# Substitutions in a minibinder directed at a DUF1980 domain-containing protein

The target was a DUF1980 domain-containing protein from Anaeromicropila herbilytica.

Target sequence: MDSATAESNSVEEEEQSTEEQSALEGLDKNKKTIKVSDDNFYEWLDELYSNTSKYEGYQIQMKGFVYKDSTVMKKNEFALARMLMSCCVADLVPCGPLCTYDKAIDLKKDHWIIITGILHKGEYEGEVEPQIEIKSIKNAMKPKDEYIYPSGY

Starting binder sequence: GLSPRVAELTRRTLNIVRRSHIMMGKSLGLDDEQLQRLVARIAAVMENVSDVSDATLDRYVNKYSGGDPLLRAVMRRFFRFAINVVRRFEAQ

Predicted complex (target, then binder):
């Protein structure tokens, strides 16, 4: 029951399904950049977890809030997060990639920011995941629709 | 039963929740192997159930938690989330 069923399937089946998903809006393969919008944050998160190696070294820009949890994160880490909602506020789940930043300790919890960073294939407990090396941060306003939702094809 | 597309979306969404550092089940007393098995089990159930009622949820949570109150709580949360994903897509 390793991640092969969820993440490896996407990577191993790159010929058919991942090519269709690589056409996500905001992708520039020539410049190796990704610009994530409020409307496709969930889809990009799913794509990054499913095809992490494909985007190694890409520059990514994302808006989210600062999430910190010292029980699972180092002082130079934070997550760039959004609240995932399927039905109602009782099922909200914060989701987003782990970020490394030398000044992370100075970031205020729950503050909204736009990050620009370099995407790396990282590992957590032996599983591959996207991790972002922060290059710059801007303050941002909370978006009008702050939640993200599971979306189908 | 649920369509293969909805079942696959549910599995992918549960894995995003599981793999996020900010929602890791380790703070709830489950290791990653336990969480992976839990996600796989819920996904398999959702692929094969004929309905997603609250009674069905309670039945499966009770069946698979084995009387462990922590596992029951985590499984109920993940299972309910999976049902809500299905409801969202069936309502479209």
């Amino acid at each position: 029951m390793d991640s092969a069923t969820a993440e490896s399937n996407s990577v191993e089946e790159e010929e058919q399904s991942t090519e269709e998903q690589s056409a996500l809006e905001g992708l520039d393969k020539n410049k190796k950049t990704i610009k994530v919008s409020d409307d496709n944050f969930y889809e990009w998160l799913d794509e990054l977890y499913s095809n992490t190696s494909k985007y190694e070294g890409y520059q990514i820009q994302m808006k989210g809030f600062v999430y910190k949890d010292s029980t699972v994160m180092k002082k130079n880490e934070f997550a760039l997060a959004r609240m995932l909602m399927s039905c109602c506020v009782a099922d909200l789940v914060p989701c987003g990639p782990l970020c490394t930043y030398d000044k992370a300790i100075d970031l205020k919890k729950d503050h909204w920011i736009i990050i620009t960073g370099i995407l790396h294939k990282g590992e957590y407990e032996g599983e591959v995941e996207p991790q972002i090396e922060i290059k710059s941060i801007k303050n941002a306003m909370k978006p009008k629709d702050e939640y993200i939702y599971p979306s189908g094809y | 039963g649920l369509s293969p597309r909805v079942a696959e979306l549910t599995r992918r969404t549960l894995n995003i929740v599981r793999r996020s550092h900010i929602m890791m089940g380790k703070s709830l007393g489950l290791d990653d192997e336990q969480l992976q098995r839990l996600v796989a089990r819920i996904a398999a159930v959702m692929e094969n159930v004929s309905d997603v009622s609250d009674a069905t949820l309670d039945r499966y949570v009770n069946k698979y938690s084995g009387g462990d109150p922590l596992l029951r709580a985590v499984m109920r949360r993940f299972f309910r989330f999976a049902i809500n994903v299905v409801r969202r897509f069936e309502a479209q």

All structures and binding effects described here were computed rather than measured.

## The binder's first helix, from Arg12 to Arg19

The starting design served as the initial baseline. In the first step, there was reason to expect that changing binder Arg12 to Glu would weaken binding. This arginine, in the first helix, had formed a salt bridge with target Asp46. No reliable pose emerged for the variant, but glutamate would presumably replace that attraction with repulsion between like charges.

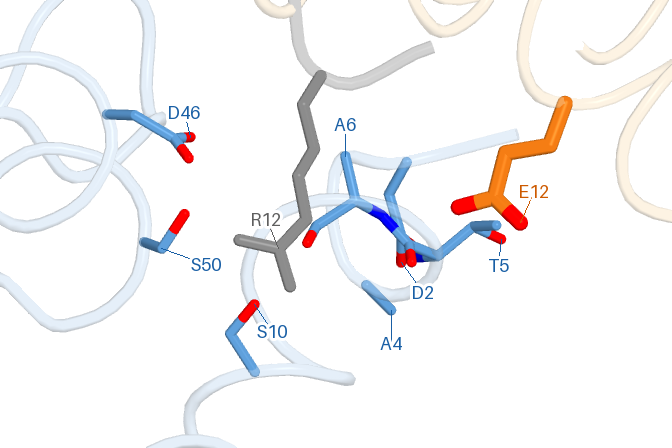
Arg12 to Glu, overlaid on the earlier pose near target Asp46 and Ser50, with the old side chain gray, the new one orange and target residues blue. Dashes in these pictures mark polar contacts in a single prediction; the text goes by what most predictions agree on, which may be fewer bonds.

The predicted effect of Arg12 to Ile on binding was detrimental, and the binder again could not be placed with confidence. Since an uncharged residue also fell short, the position probably needed to attract target Asp46, and merely avoiding repulsion was insufficient.

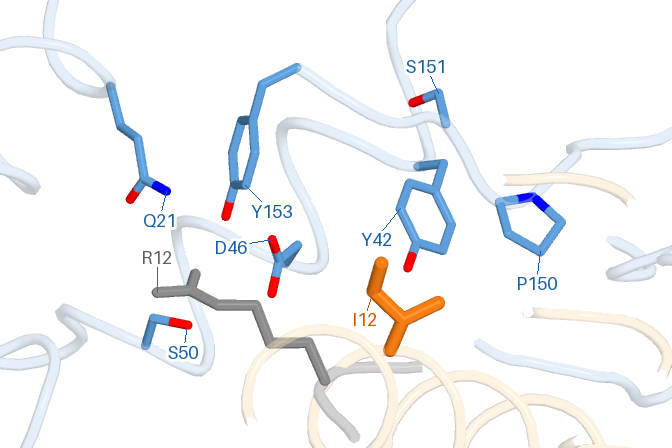
Arg12 to Ile, overlaid on the earlier pose near target Tyr42, Asp46 and Ser50.

Carrying Thr13 to Trp, the binder was predicted to interact far more weakly than the baseline. Threonine had hydrogen-bonded to target Tyr42 and rested against Pro150. The variant's pose was uncertain, though an indole ring would plausibly crowd a site suited to a small polar residue.

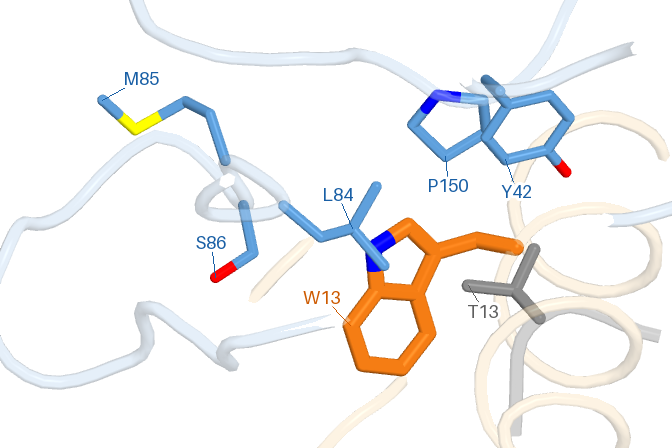
Thr13 to Trp, with target Tyr42, Leu84 and Pro150.

Ile16 to Ala likely made the binder looser than the baseline, according to the prediction. Isoleucine had packed against target Tyr42, Asp46 and Cys95. No dependable pose was obtained, but a lone methyl group would probably leave much of that surface uncovered.

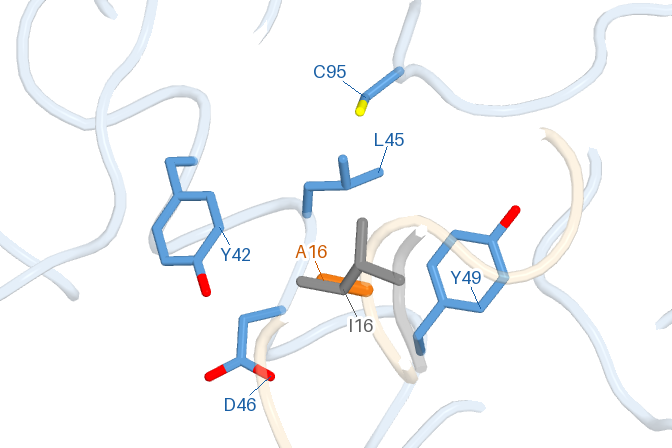
Ile16 to Ala, with target Tyr42, Leu45, Asp46, Tyr49 and Cys95.

Set against the baseline, the Thr13 to Val variant was predicted to bind more weakly, and its placement was unresolved. Valine resembles threonine in shape but lacks its hydroxyl. Together with the tryptophan result, this suggested that the hydrogen bond to target Tyr42 mattered as well as size.

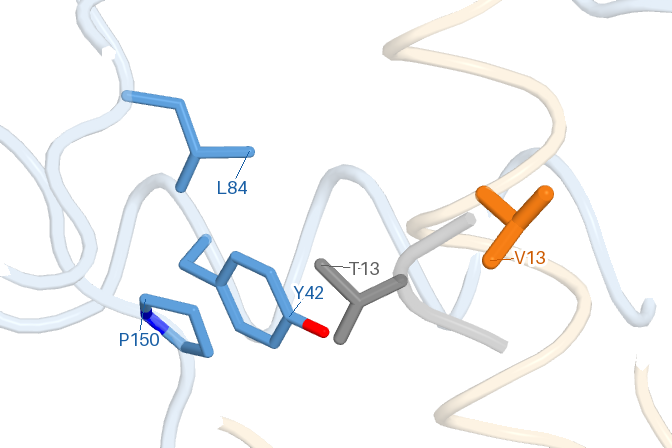
Thr13 to Val, overlaid on the earlier pose beside target Tyr42, Leu84 and Pro150.

With Arg19 changed to Tyr, the complex was expected to form far less readily. Arginine had lain against target Tyr49, paired with Glu127 and hydrogen-bonded to the Val128 backbone. The variant gave no trustworthy pose, and a rigid, neutral ring probably could not reproduce these polar interactions. The starting design remained the baseline.

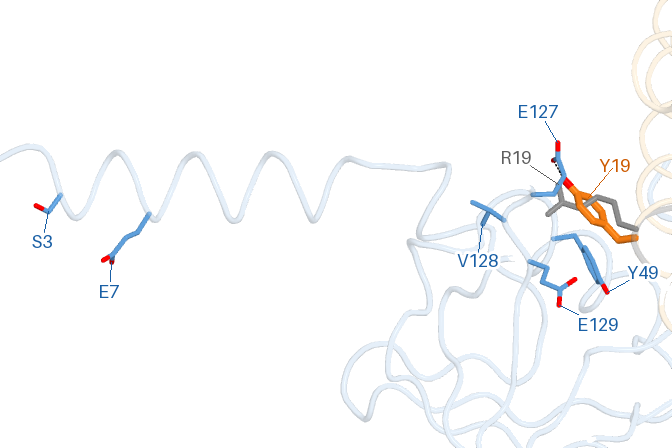
Arg19 to Tyr, with target Tyr49, Glu127, Val128 and Glu129.

## The binder's third helix and the contact with target Tyr124

There was reason to expect that Leu57 to Ile would make binding much stronger, and this variant became the baseline. Neither residue, in the third helix, touched the target consistently, yet the pose shifted. Binder Ile16 gained packing against target Tyr49, and Arg18 exchanged its salt bridge to Glu127 for hydrogen bonds to the backbone of Tyr124 and Glu125. Binder Arg19 left Tyr49 and Glu127. Altered packing within the binder may have been responsible, but the contacts did not reveal how.

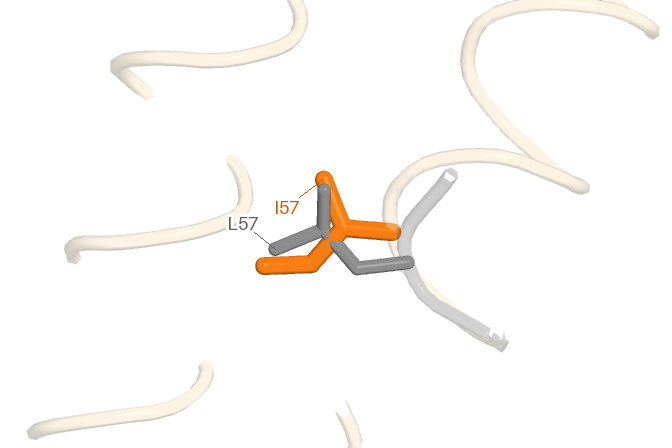
Leu57 to Ile, with the old binder overlaid on the new pose and no target residue near enough to be drawn.

The computed effect of Ile22 to Thr on binding was strongly detrimental. In the first helix, isoleucine had packed against target Tyr124 and Glu125. The variant could not be positioned reliably, and the smaller, more polar threonine probably offered too little nonpolar surface.

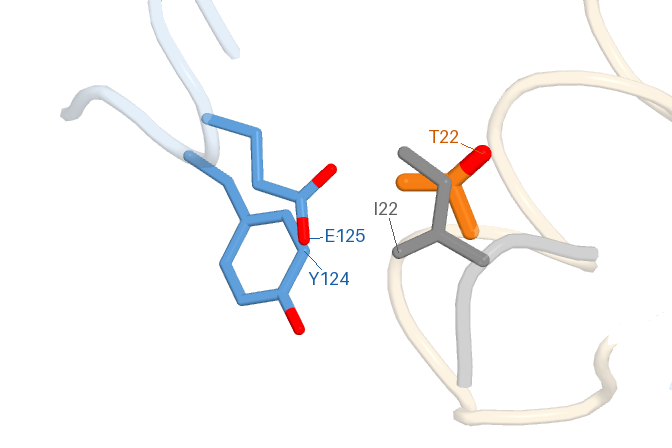
Ile22 to Thr, with target Tyr124 and Glu125.

Carrying Ile22 to Tyr, the binder formed a modelled interaction that roughly matched the baseline's. Tyrosine preserved the packing against target Tyr124 and Glu125, suggesting that sufficient bulk mattered more here than exact shape. Isoleucine was retained.

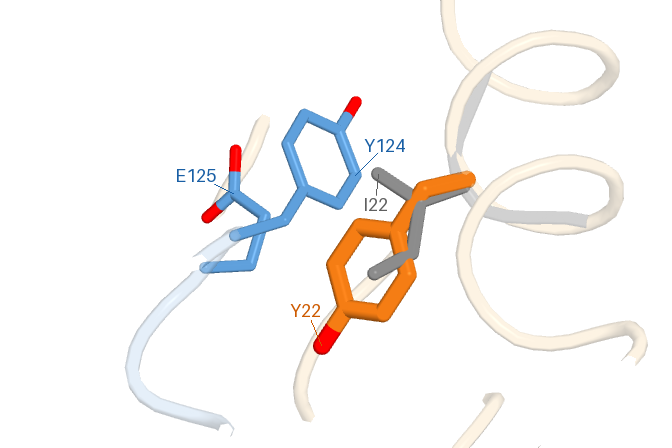
Ile22 to Tyr, with target Tyr124 and Glu125.

## The binder's fourth helix and the middle of its first

Phe81 to Leu likely made the binder much looser than the baseline, as computed. From the fourth helix, phenylalanine had covered target Leu84, Ser86 and Val93, whereas leucine only grazed Leu84 and Ser86. The pose moved, with binder Arg18 losing its backbone hydrogen bonds and both Arg18 and Arg19 returning to target Glu127. The broad ring apparently supplied a reach that leucine lacked.

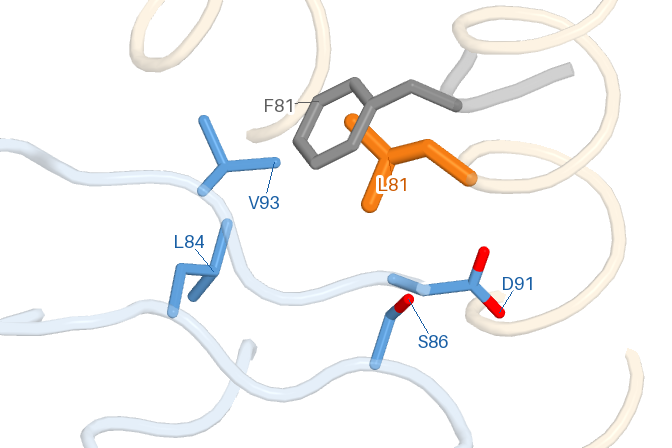
Phe81 to Leu, with target Leu84, Ser86, Asp91 and Val93.

Compared with the baseline, the Arg18 to Ile variant was predicted to bind far more weakly. Arginine had hydrogen-bonded to the backbone of target Tyr124 and Glu125 while lying against Glu125 and Glu127. Isoleucine made no lasting contact, and in the shifted pose binder Arg19 lost its hold on Leu98, Tyr124 and Glu129. This acidic loop seemed to call for a long hydrogen-bond donor.

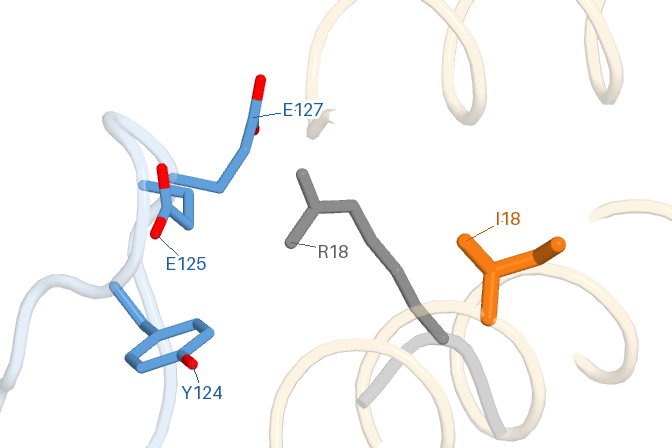
Arg18 to Ile, with target Tyr124, Glu125 and Glu127.

With Ile16 changed to Pro, the complex was expected to form much less readily. Isoleucine had by now been touching target Tyr42, Leu45, Asp46, Tyr49 and Cys95, of which proline kept only Tyr49. The binder shifted, and its Arg18 lost the hydrogen bonds to the target backbone. As with alanine, lost packing was a likely cause, perhaps compounded by proline's tendency to distort helices.

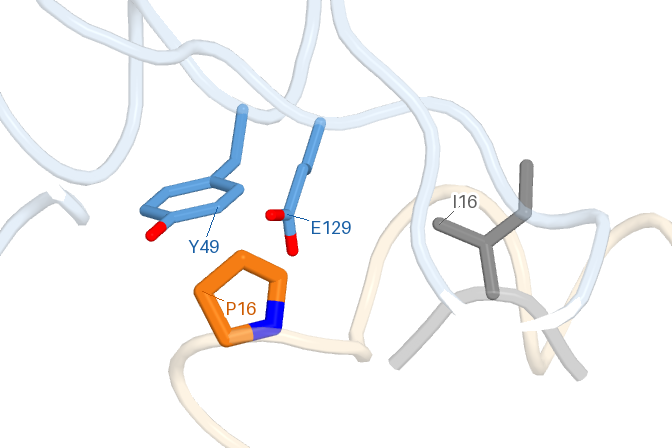
Ile16 to Pro, with the old binder overlaid on the new pose near target Tyr49 and Glu129.

There was reason to expect that Met24 to Ser would weaken binding greatly. Methionine had reached from the first helix to target Pro94, while serine made no persistent contact. As the pose moved, binder Ile16 left Cys95, and Arg18 traded its backbone hydrogen bonds for Glu127. The long nonpolar side chain may have helped seat the helix. The Ile57 design remained the baseline.

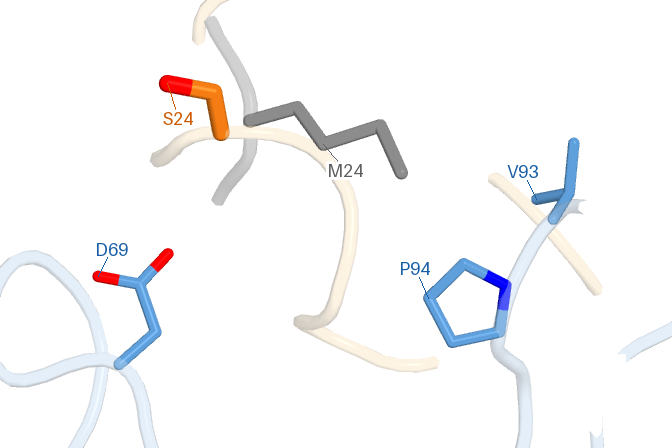
Met24 to Ser, with target Asp69, Val93 and Pro94.

## Binder positions 19 and 21

The predicted effect of Arg19 to Tyr, now made in the Ile57 design, was detrimental. In this pose, arginine packed against target Leu98 and Tyr124 and formed a salt bridge with Glu129. Tyrosine kept only the Tyr124 contact. Binder Val39 came to touch target Glu125, but Lys26 lost its salt bridge to that residue. In both backgrounds, tyrosine seemed a poor partner for the nearby glutamate.

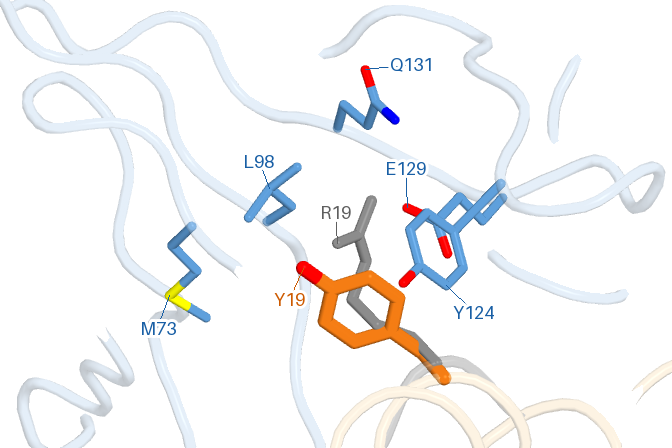
Arg19 to Tyr, with target Leu98, Tyr124 and Glu129.

Carrying Arg19 to Ala, the binder was predicted to interact far more weakly than the baseline. No convincing pose was found. Alanine could presumably supply neither the packing against target Leu98 and Tyr124 nor a polar partner for Glu129.

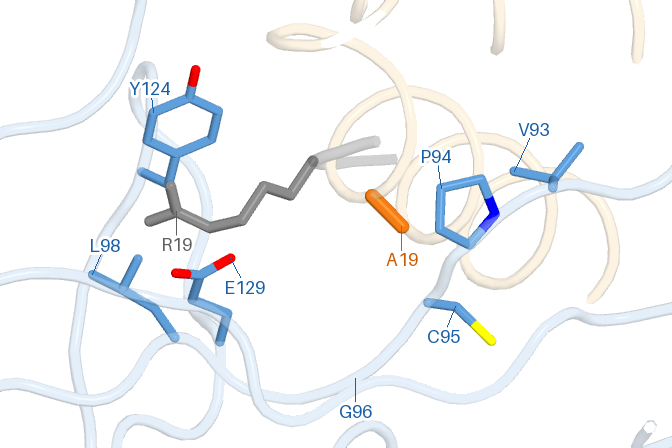
Arg19 to Ala, overlaid on the earlier pose near target Leu98, Tyr124 and Glu129.

His21 to Phe likely made the binder tighter, by the same computation, and the variant became the baseline. Histidine had only brushed target Val93, whereas phenylalanine packed against it, a nonpolar ring plausibly being the better match for valine. In the fourth helix, binder Arg77 and Phe81 also gained contact with target Asp91, the arginine through a salt bridge, which may have contributed.

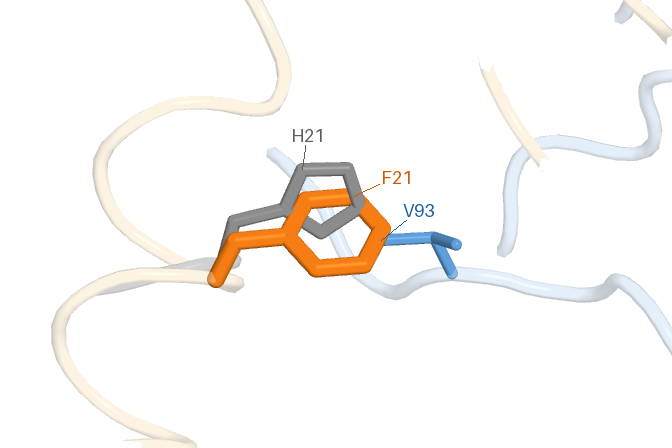
His21 to Phe, with target Val93.

Set against this baseline, the Arg19 to His variant was predicted to bind about equally well. Histidine preserved the packing against target Leu98 and Tyr124 and replaced the salt bridge to Glu129 with a hydrogen bond and close contact. A full positive charge therefore appeared dispensable, provided that both the packing and a polar link survived. Arginine was retained.

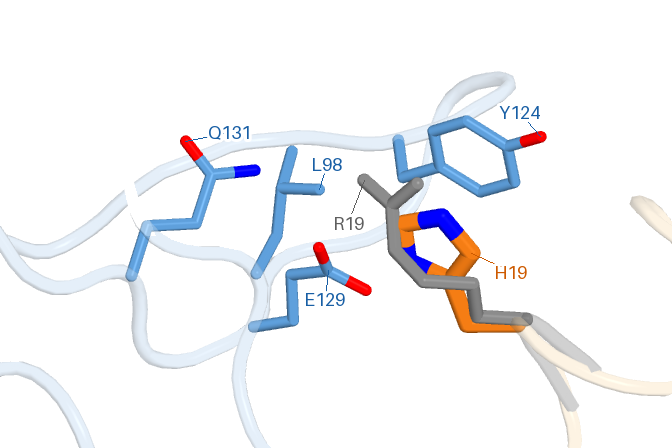
Arg19 to His, with target Leu98, Tyr124 and Glu129.

## What the target asks of a binder

The best design combined Leu57 to Ile with His21 to Phe. It had a confidently modelled interface and was predicted to bind far better than the starting design.

Final binder sequence: GLSPRVAELTRRTLNIVRRSFIMMGKSLGLDDEQLQRLVARIAAVMENVSDVSDATIDRYVNKYSGGDPLLRAVMRRFFRFAINVVRRFEAQ

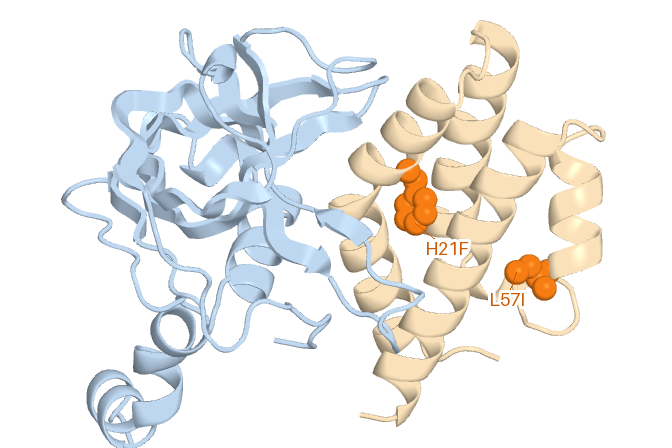
The final complex, with the target pale blue, the binder pale orange and the side chains that differ from the start shown as orange spheres.

The predictions favored substantial nonpolar side chains along the binder's first helix: Ile16 against target Tyr42, Tyr49 and Cys95, Phe21 against Val93, isoleucine or tyrosine at position 22 against Tyr124, and methionine at position 24, which had contacted Pro94 when tested. In the fourth helix, they favored the aromatic Phe81 over target Leu84, Ser86 and Val93. Away from the interface, isoleucine was preferred to leucine at binder position 57, apparently through an indirect effect on the pose.

Around this packing, the predictions favored specific polar partners. Binder Arg12 paired with target Asp46, the small hydroxyl-bearing Thr13 with Tyr42, and Arg18 with the backbone of Tyr124 and Glu125. Position 19 accepted arginine or histidine, each of which engaged target Glu129 while covering Leu98 and Tyr124.

The changes to avoid, on these predictions, were an acidic residue facing target Asp46, nonpolar replacements at the binder's polar positions, a bulky ring at 13, proline at 16, tyrosine at 19, and smaller side chains at 16, 22, 24 or 81.